# Worked Questions on a Nanobody Interface with a Bacterial RES Domain-Containing Protein

The surface this binder covers is a mixed patch of helices, strands and loops on a bacterial RES domain-containing protein. Several arginines and a lysine give it a strongly basic character, and between them lie tyrosine, tryptophan, leucine and valine side chains that offer greasy footholds.

Target sequence: MGEVWSRVSGSFYRAVNPAHQDAALRGSRLAGRYSKPNQRTLYLSSSPEGVDAAMIAHAQGRVDELVLLKFHVEAHNIVDLRDPAVLLVAGVNLAEAVAPWQDIVKNGGEPASWKVRRLEGLGATGLIDPSRKRPGRWHLTLFRWNSADAPRVALD

In the strands, Tyr13 to Val16 and Tyr43 to Ser45 contribute. The loops supply Gly27 to Arg33, Pro37, Asn38 and Trp101, and the helices add Arg26, Met55, His58, Gln102, Val105 and Lys106.

The binder is a nanobody, a single antibody domain that reaches its target mainly through three loops, CDR1 to CDR3. Both chains are numbered sequentially, so positions may differ from standard antibody schemes.

Starting nanobody: QVKLEESGGGLVQAGGSLRLSCAASGRTFSLFDMGWFRQTPGKERELVAAIILGSGVTHYADSVKGRFTISRDNAKSTVYLQMNSLKPEDTAVYYCAANGYSDLSEYWGPGTQVTVSS

Computed backbone of the complex, before any changes:
């Protein structure tokens, strides 16, 4: 009904072990910002810099244990949490969505960001949130991909 | 710069037990959770079990619940998968995986074969 949906087309980035590049599109089934364990989720960055995990080294392929992969993505039904009008319609509190989540999960709690996943039940195939570490950059999180009526993700 | 290395795979008869180990080395303080996946030819990898390293909270696939137990030894940066009451359908390559505190990085081991004969 409301126009909360966005389309995304472009290049996105994810780091993986060199030995397992073929598994890069499997997605995460471990806990993440918008995923409980076993909620299949693909986390992508809009920029190579946004992929830098715990390393001071840049994501230009100089991370010792990881290779930066570039994907082409064509997606629809994406909820863009950077847009205040979308936040209002979707009922999402951005501060809660981007708040630190790891310590809460580490201590056995449920971070507020997990509640954002309800958007999948409303028809979202993914979401965009702003990068806290890289102003002007953003992340793309996909709840499903490469299936019928889902976003397309291909290695460039 | 984290390396994961699985061990403990092999051939076992149905009804038997096997214990897999995954040792993490390098910057292991940066790891948030670890888990075990398995893959048979022609199928996607499936999650078997996962553990949050800090809290010890676990998750299991329905197909292994009650038979498999994941555990951790944080002092050794190692997780274990105790596999009991093994069935031929548990035959697969088992991979250890870990996420860092960033959602955008993941680590995988090279895998270890488990073969359950009837």
């Amino acid at each position: 009904m409301g126009e909360v949906w966005s389309r995304v087309s472009g290049s996105f980035y994810r780091a993986v072990n060199p030995a397992h590049q073929d598994a890069a599109l499997r997605g995460s089934r471990l806990a993440g910002r918008y995923s409980k364990p076993n909620q299949r989720t693909l986390y992508l960055s809009s920029s190579p810099e946004g992929v830098d995990a715990a390393m001071i080294a840049h994501a230009q392929g100089r991370v010792d244990e990881l290779v930066l992969l570039k994907f082409h993505v064509e997606a629809h039904n994406i909820v863009d949490l950077r847009d205040p009008a979308v936040l209002l319609v979707a009922g999402v509190n951005l501060a809660e969505a981007v708040a630190p989540w790891q310590d809460i999960v580490k201590n056995g709690g449920e971070p507020a960001s997990w509640k954002v996943r309800r958007l999948e039940g409303l028809g979202a195939t993914g979401l965009i949130d702003p990068s806290r570490k890289r102003p002007g950059r953003w992340h793309l999180t996909l709840f499903r991909w490469n299936s019928a009526d889902a976003p397309r993700v291909a290695l460039d | 710069q984290v390396k994961l290395e699985e061990s403990g795979g092999g051939l076992v008869q149905a009804g038997g037990s096997l214990r897999l180990s995954c040792a993490a080395s390098g910057r292991t303080f940066s790891l948030f959770d670890m888990g075990w996946f398995r893959q048979t030819p022609g199928k996607e990898r499936e999650l078997v079990a996962a553990i949050i390293l800090g809290s010890g909270v676990t998750h299991y696939a329905d197909s292994v619940k009650g038979r498999f137990t994941i555990s951790r030894d944080n002092a050794k940066s190692t997780v274990y998968l105790q596999m009991n009451s093994l069935k031929p359908e548990d035959t697969a390559v088992y991979y250890c995986a870990a996420n860092g505190y960033s959602d955008l990085s993941e680590y995988w081991g090279p895998g270890t074969q488990v073969t359950v004969s009837s």

Every structure and every outcome described here is computed, not measured. The model finds no placement of the starting nanobody that it trusts, so its contacts cannot be read. Each candidate is compared with the working design, which changes only when a candidate ranks better.

## Ser55→Gly

Ser55 sits in CDR2 of the starting nanobody, with no trustworthy contact to describe. What happens when the mutation to glycine removes its small hydroxyl side chain?

Result: The candidate ranks worse, and the working design keeps Ser55. The model still has no reliable placement, so the contacts cannot explain the loss.

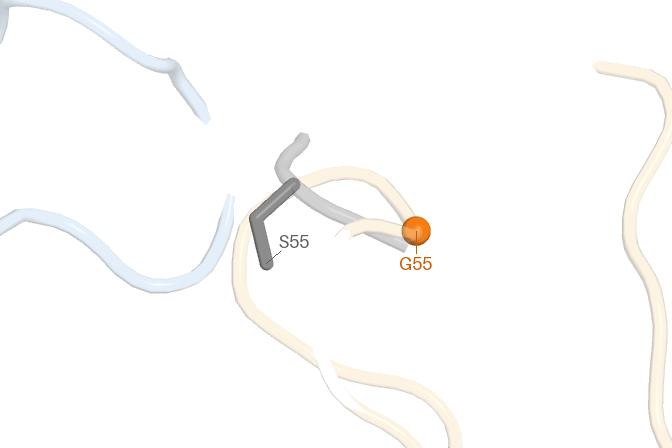
Close-up of Ser55→Gly, with the old side chain gray, the new one orange and the target's residues blue in these views; no target residue is close enough to be drawn here. The close-ups each come from a single predicted structure, whose polar contacts are dashed; the discussion ignores those that don't recur across predictions.

## Leu104→Lys

Leu104 lies in CDR3 and also has no dependable contacts yet. Does a long, positively charged side chain serve better here than a greasy one?

Result: No; lysine underperforms leucine in silico, and Leu104 stays. The pose remains unsettled. A likely reason is that a positive charge is poorly suited to a target surface already rich in arginine.

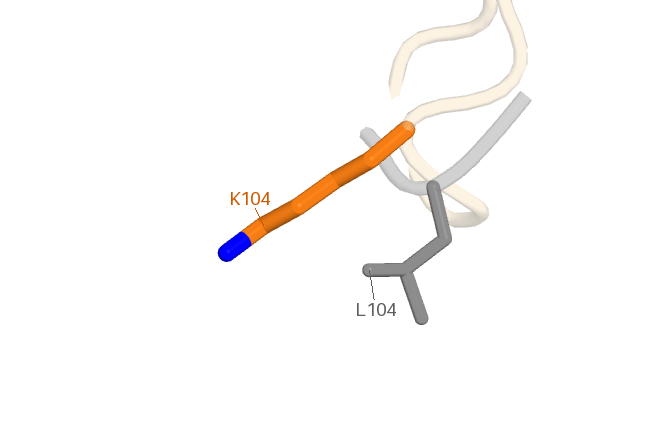
Close-up of Leu104→Lys, the old binder laid onto the new pose; no target residue is close enough to be drawn.

## His59→Gln

His59 is at the far end of CDR2, its role equally unclear in the starting model. Can glutamine, polar but not aromatic, replace it?

Result: This is a predicted loss, so His59 is retained. Without a believable pose before or after, the reason stays open.

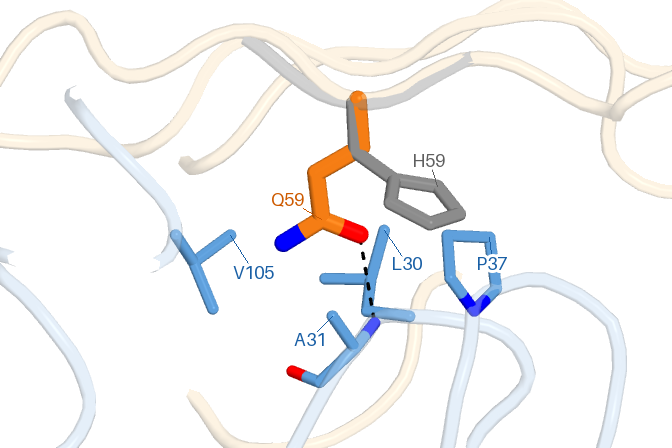
Close-up of His59→Gln, the old binder laid onto the new pose, with target residues Leu30, Ala31, Pro37 and Val105.

## Asp33→Trp, Val57→Tyr and His59→Tyr

Three mutations arrive together: Asp33 in CDR1 becomes tryptophan, while Val57 and His59 in CDR2 both become tyrosine. None of the old residues has a reliable contact. Does a burst of aromatic surface help the nanobody find its grip?

Result: The trio ranks worse than the working design, which is still the starting nanobody. No confident placement emerges, and the blame cannot be divided among the three. Added aromatic surface is evidently not enough by itself.

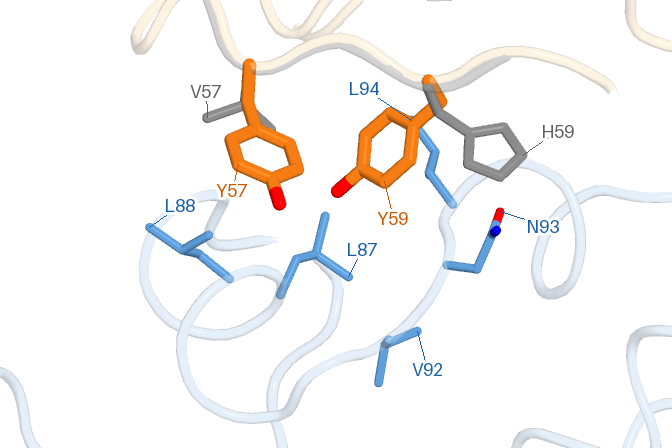
Close-up of His59→Tyr and Val57→Tyr, the old binder laid onto the new pose, with target residues Leu87, Leu88, Val92, Asn93 and Leu94.

## Gly54→Ser

Gly54 is in CDR2, beside Ser55, and has no side chain to offer. What might a small hydroxyl group add?

Result: The candidate ranks better and becomes the working design. The model now settles on a confident pose, in which Ser54 just grazes the target's Lys106. So light a contact hardly accounts for the gain.

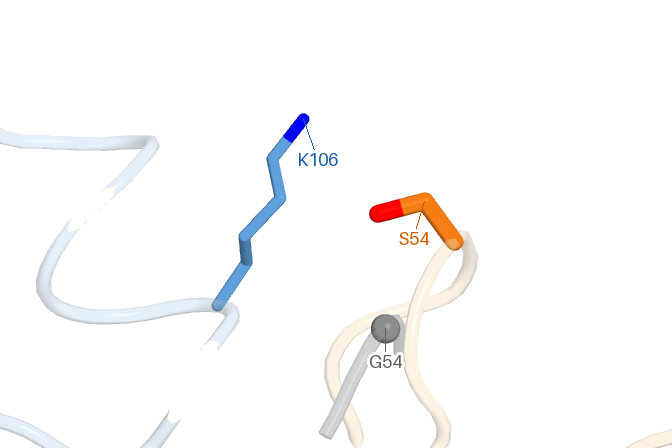
Close-up of Gly54→Ser, with target residue Lys106.

## Ser102→Asn, Leu104→Met and Ser105→Ala

With a pose in hand, CDR3 can be read. Ser102 makes no lasting contact. Leu104 pairs backbone to backbone with the target's Ala15 and nestles against Tyr43, Leu44, Ser45, Val51 and His139. Ser105 rests on Ala15. All three change at once, to asparagine, methionine and alanine. Is the loop improved?

Result: Yes, the combination outperforms its parent in silico and is carried forward. Yet the listed contacts get thinner: Asn102 brushes Asp52, Met104 keeps only Tyr43, and Ala105 lightly meets Ala15. These contacts do not explain the improvement, nor can it be credited to any one mutation.

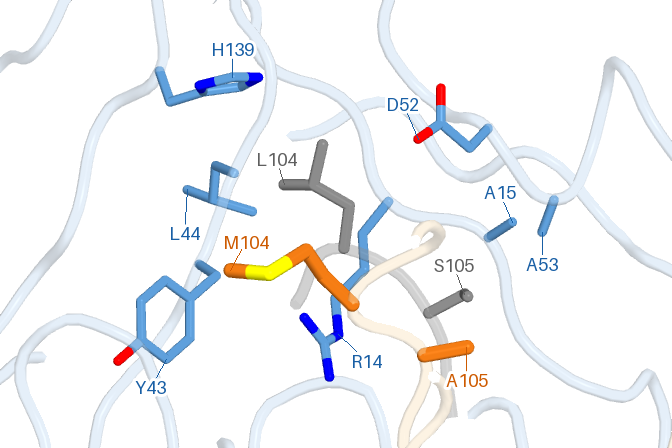
Close-up of Leu104→Met and Ser105→Ala, with target residues Arg14, Ala15, Tyr43, Leu44, Asp52, Ala53 and His139.

## Ser55→Tyr

In the working design, the side chain of Ser55 hydrogen-bonds to the backbone of the target's Lys106 and lies against that residue. Would tyrosine, which also carries a hydroxyl but on a large ring, do the job better?

Result: It ranks far worse, and Ser55 remains. The confident pose disappears, taking the Lys106 contact with it. Bulk is the probable culprit, since the hydroxyl itself is preserved.

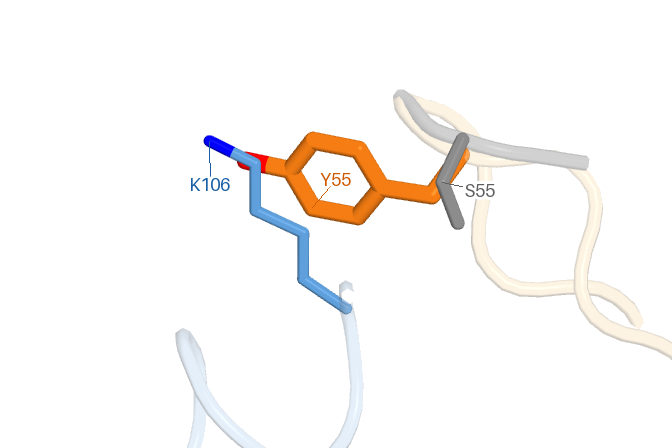
Close-up of Ser55→Tyr, with target residue Lys106.

## Ile52→Leu

Ile52, in CDR2, packs against Val105 and Lys106 on the target. Leucine has the same number of atoms and is just as greasy. Is the swap harmless?

Result: Far from it: the predicted loss is large, and Ile52 stays. The model no longer trusts its placement. Size and polarity barely change, so the difference in branching may matter, though no contact confirms it.

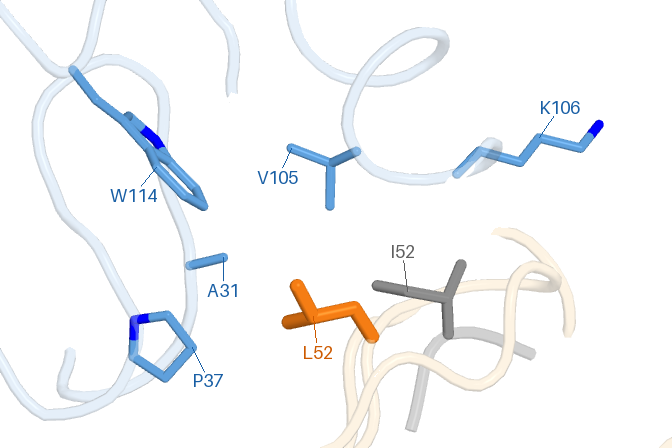
Close-up of Ile52→Leu, with target residues Ala31, Pro37, Val105, Lys106 and Trp114.

## Asp103→Arg

Asp103 is in CDR3, and in the working design it holds no steady contact. Does that leave it free to become arginine, with the opposite charge?

Result: The candidate underperforms badly in silico, so Asp103 is kept. The pose is lost. A plausible reason is repulsion, because this side of the target carries basic residues such as Arg33.

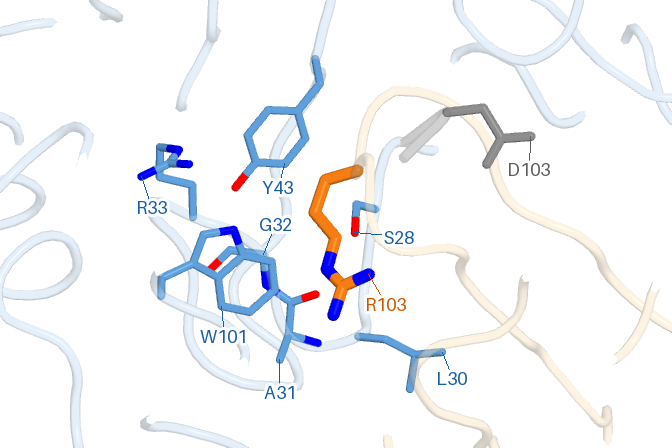
Close-up of Asp103→Arg, the variant laid onto the earlier design's pose, with target residues Ser28, Leu30, Ala31, Gly32, Arg33, Tyr43 and Trp101.

## Ser54→Ala, Asn99→Leu and Tyr101→His

Ser54 only skims Lys106. Asn99, in CDR3, packs on the target's Leu30, and its side chain hydrogen-bonds to the backbone of Ala31. Tyr101, two positions on, packs on Gln102 and bonds to it through its own backbone. What follows when these become alanine, leucine and histidine?

Result: The set ranks far worse, leaving the working design unchanged. No dependable pose survives. Leucine cannot make the side-chain hydrogen bond that Asn99 made, which may contribute, but the three effects are not separated.

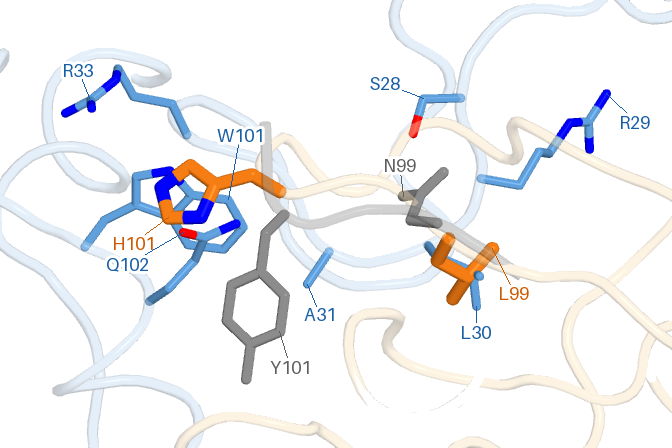
Close-up of Tyr101→His and Asn99→Leu, the variant laid onto the earlier design's pose, with target residues Ser28, Arg29, Leu30, Ala31, Arg33, Trp101 and Gln102.

## Asp103→His

Asp103 again, still without a steady contact of its own. Could histidine, a ring that can pack and carries little or no positive charge, find a use for the position?

Result: It finds contacts but still ranks worse, and aspartate stays. His103 packs on Tyr43 and Trp101, and the binder's Gln1 gains a backbone hydrogen bond to the target's Glu65. Against that, the binder's Arg27 comes near the target's Arg62, a like charge. Losing aspartate's negative charge on a basic surface probably outweighs the new packing.

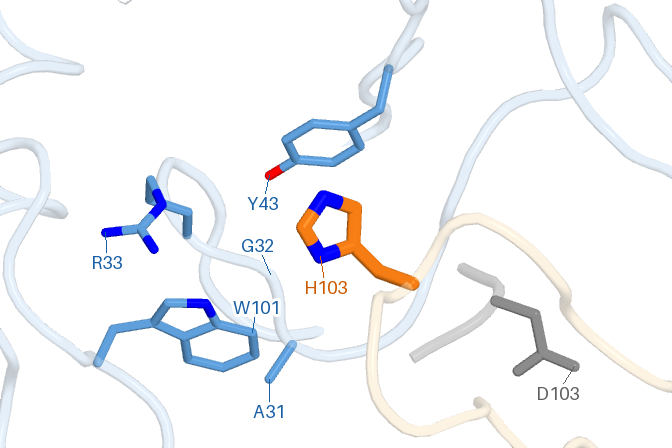
Close-up of Asp103→His, the old binder laid onto the new pose, with target residues Ala31, Gly32, Arg33, Tyr43 and Trp101.

## Phe32→Trp, Ala50→Leu and Asp103→Glu

Phe32, in CDR1, packs on the target's Trp101, Gln102 and Val105. Ala50, at the start of CDR2, grazes Leu30, and Asp103 has no settled partner. Each now becomes a larger residue of similar character. Does more reach mean a better design?

Result: The candidate ranks far worse, and none of its mutations is adopted. Curiously, contacts multiply. Leu50 packs on Leu30 and Pro37, and Glu103 reaches Gly32, Arg33, Tyr43 and Trp101, with a backbone hydrogen bond to Arg14. Trp32, though, loses Trp101. The contact list does not explain the loss, and no single mutation can be blamed.

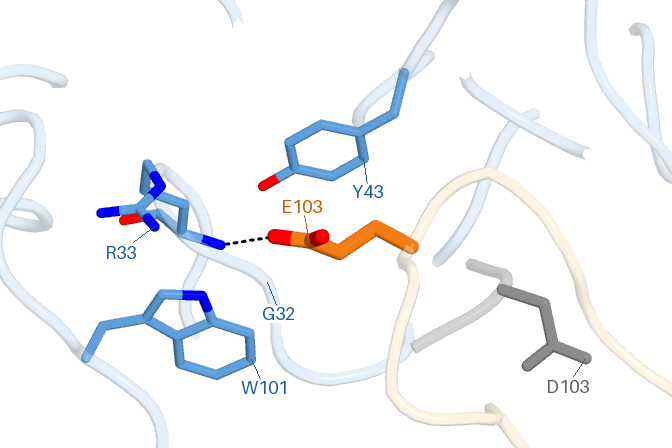
Close-up of Asp103→Glu, the old binder laid onto the new pose, with target residues Gly32, Arg33, Tyr43 and Trp101.

## Arg27→Ser, Asn102→Tyr and Glu106→Asn

Arg27, in CDR1, lies against the target's Ile56. Asn102 brushes Asp52. Glu106, late in CDR3, lightly meets Arg14, Gly27, Ser28 and Arg29. Can serine, tyrosine and asparagine take over?

Result: Together they give a large predicted loss, and the working design stands. The pose collapses. Asparagine lacks the negative charge that glutamate holds out to Arg14 and Arg29, a possible cause, though the other two mutations cloud the picture.

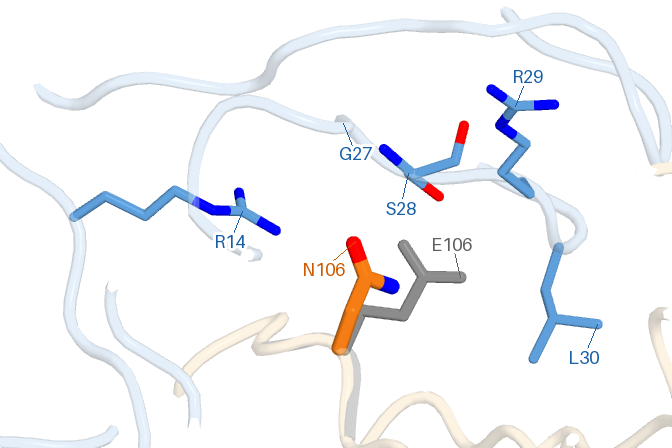
Close-up of Glu106→Asn, the variant laid onto the earlier design's pose, with target residues Arg14, Gly27, Ser28, Arg29 and Leu30.

## Gly35→Leu

Gly35 closes CDR1 and only just meets the target's Leu30. Would a leucine here turn that glancing contact into real packing?

Result: It ranks far worse, so glycine stays. No trusted pose remains to show any such packing. The likeliest explanation is size: the position seems to have no room for a large side chain.

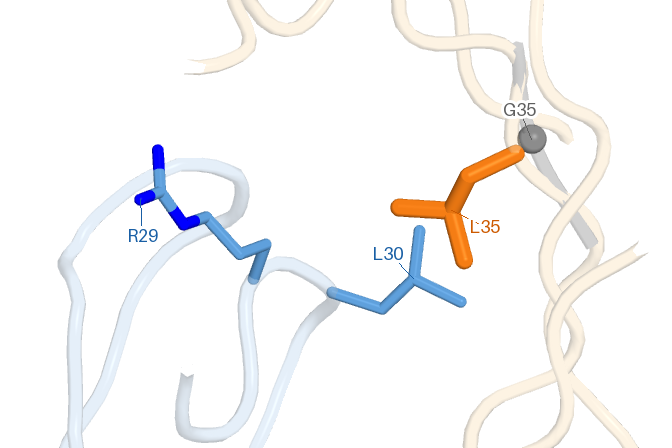
Close-up of Gly35→Leu, the variant laid onto the earlier design's pose, with target residues Arg29 and Leu30.

## Asn99→Lys

Asn99 still packs on Leu30 and hydrogen-bonds through its side chain to the backbone of Ala31. Lysine is longer and positively charged, and the target is rich in arginine. Does the mutation help or hurt?

Result: It ranks far better and becomes the working design. Lys99 keeps both of the old contacts, so the visible changes lie elsewhere in the binder. Glu44 packs on the target's Arg26, Asp103 hydrogen-bonds to the backbone of Arg33, and Glu106 pairs backbone to backbone with Ala15. The binder's Arg45 no longer crowds Arg26 with a like charge. How lysine brings this about is not evident.

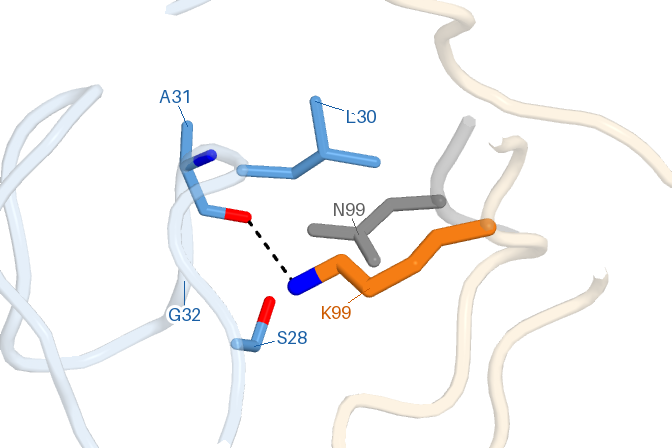
Close-up of Asn99→Lys, with target residues Ser28, Leu30, Ala31 and Gly32.

## Phe32→Asp

In the new working design, Phe32 packs on the target's Trp101, Gln102 and Val105. What does a small acidic residue do in its place?

Result: It underperforms the working design, which keeps Phe32. Asp32 merely grazes Gln102. Ile52 gains packing on Ala31, but Glu44 loses its salt bridge with Arg26, and Tyr101 loses both its packing on Gln102 and its backbone hydrogen bond there. Aspartate is probably too small and polar to replace the greasy packing.

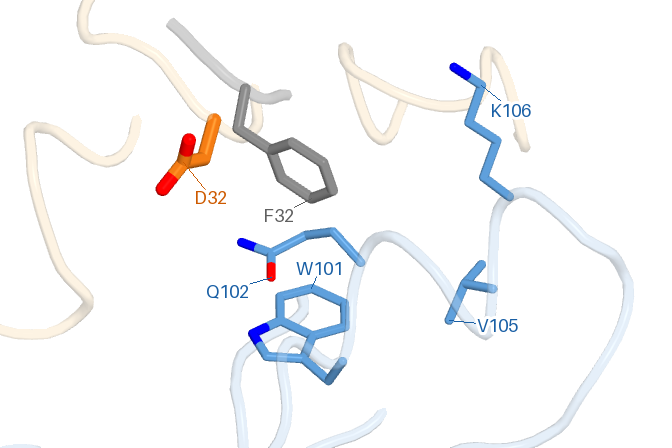
Close-up of Phe32→Asp, with target residues Trp101, Gln102, Val105 and Lys106.

## Phe32→Leu

The same Phe32, with the same three partners, now becomes leucine, which is greasy but not aromatic. Is the ring itself needed?

Result: The candidate ranks about level with the working design, so Phe32 is kept. Leu32 packs on Trp101, Val105 and Lys106, and His59 gains packing on Asn38. A hydrophobic side chain seems to be enough here.

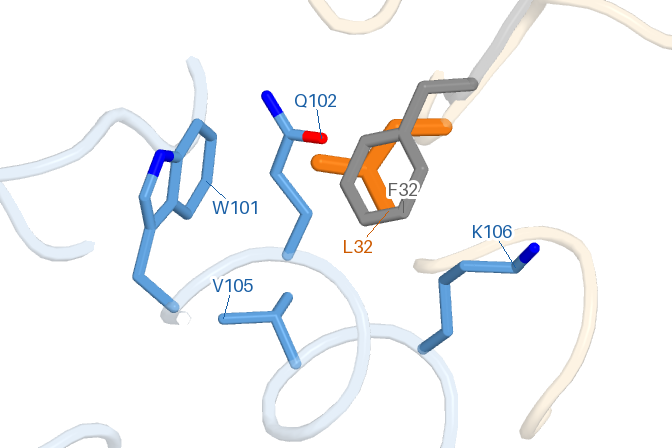
Close-up of Phe32→Leu, with target residues Trp101, Gln102, Val105 and Lys106.

## The design that stands

The overall best is the Asn99→Lys design, which also carries Gly54→Ser, Ser102→Asn, Leu104→Met and Ser105→Ala. It ranks far better than the starting nanobody, and its modelled interface is confident.

Final sequence: QVKLEESGGGLVQAGGSLRLSCAASGRTFSLFDMGWFRQTPGKERELVAAIILSSGVTHYADSVKGRFTISRDNAKSTVYLQMNSLKPEDTAVYYCAAKGYNDMAEYWGPGTQVTVSS

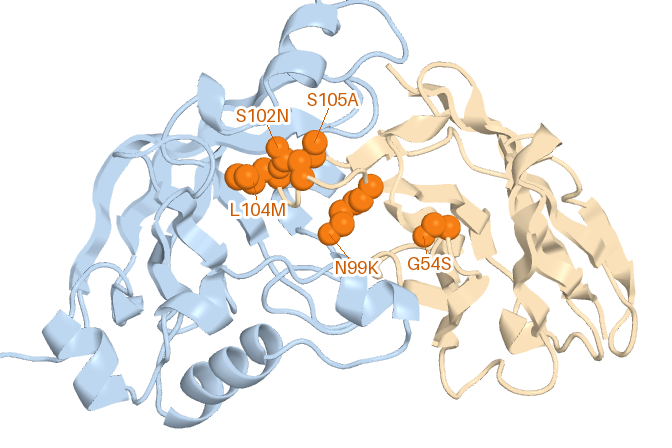
The whole final complex, with the target pale blue, the binder pale orange and the side chains that differ from the start shown as orange spheres.

## What this target wants from a binder

The predictions favor acidic side chains facing the target's basic residues. In the final model, the binder's Glu44 forms salt bridges with Arg26, Arg29 and Arg40, and Glu106 forms one with Arg14. Neither was tested alone. Asp103 bonds to the backbone of Arg33; arginine and histidine both rank worse there, while glutamate was tried only in company.

Position 32 wants a hydrophobic side chain against Trp101 and Val105: phenylalanine and leucine rank alike, and aspartate falls behind. Position 104 also looks greasy. Lysine ranks worse than leucine there, and methionine, which arrived with two other mutations, packs on Tyr43, Leu44, Ser45 and His139.

In CDR2, the predictions favor Ser54 over glycine, and Ser55, small and polar, over both glycine and tyrosine. Ile52 is preferred even to leucine. At position 99, lysine is strongly favored over asparagine, perched on Leu30 and bonded to the backbone of Ala31, so a positive charge is not always unwelcome.

What to avoid is bulk at positions 35 and 55, positive charge at 103, and the assumption that more contacts mean a better design. The Trp32, Leu50 and Glu103 combination gained contacts and still ranked far worse.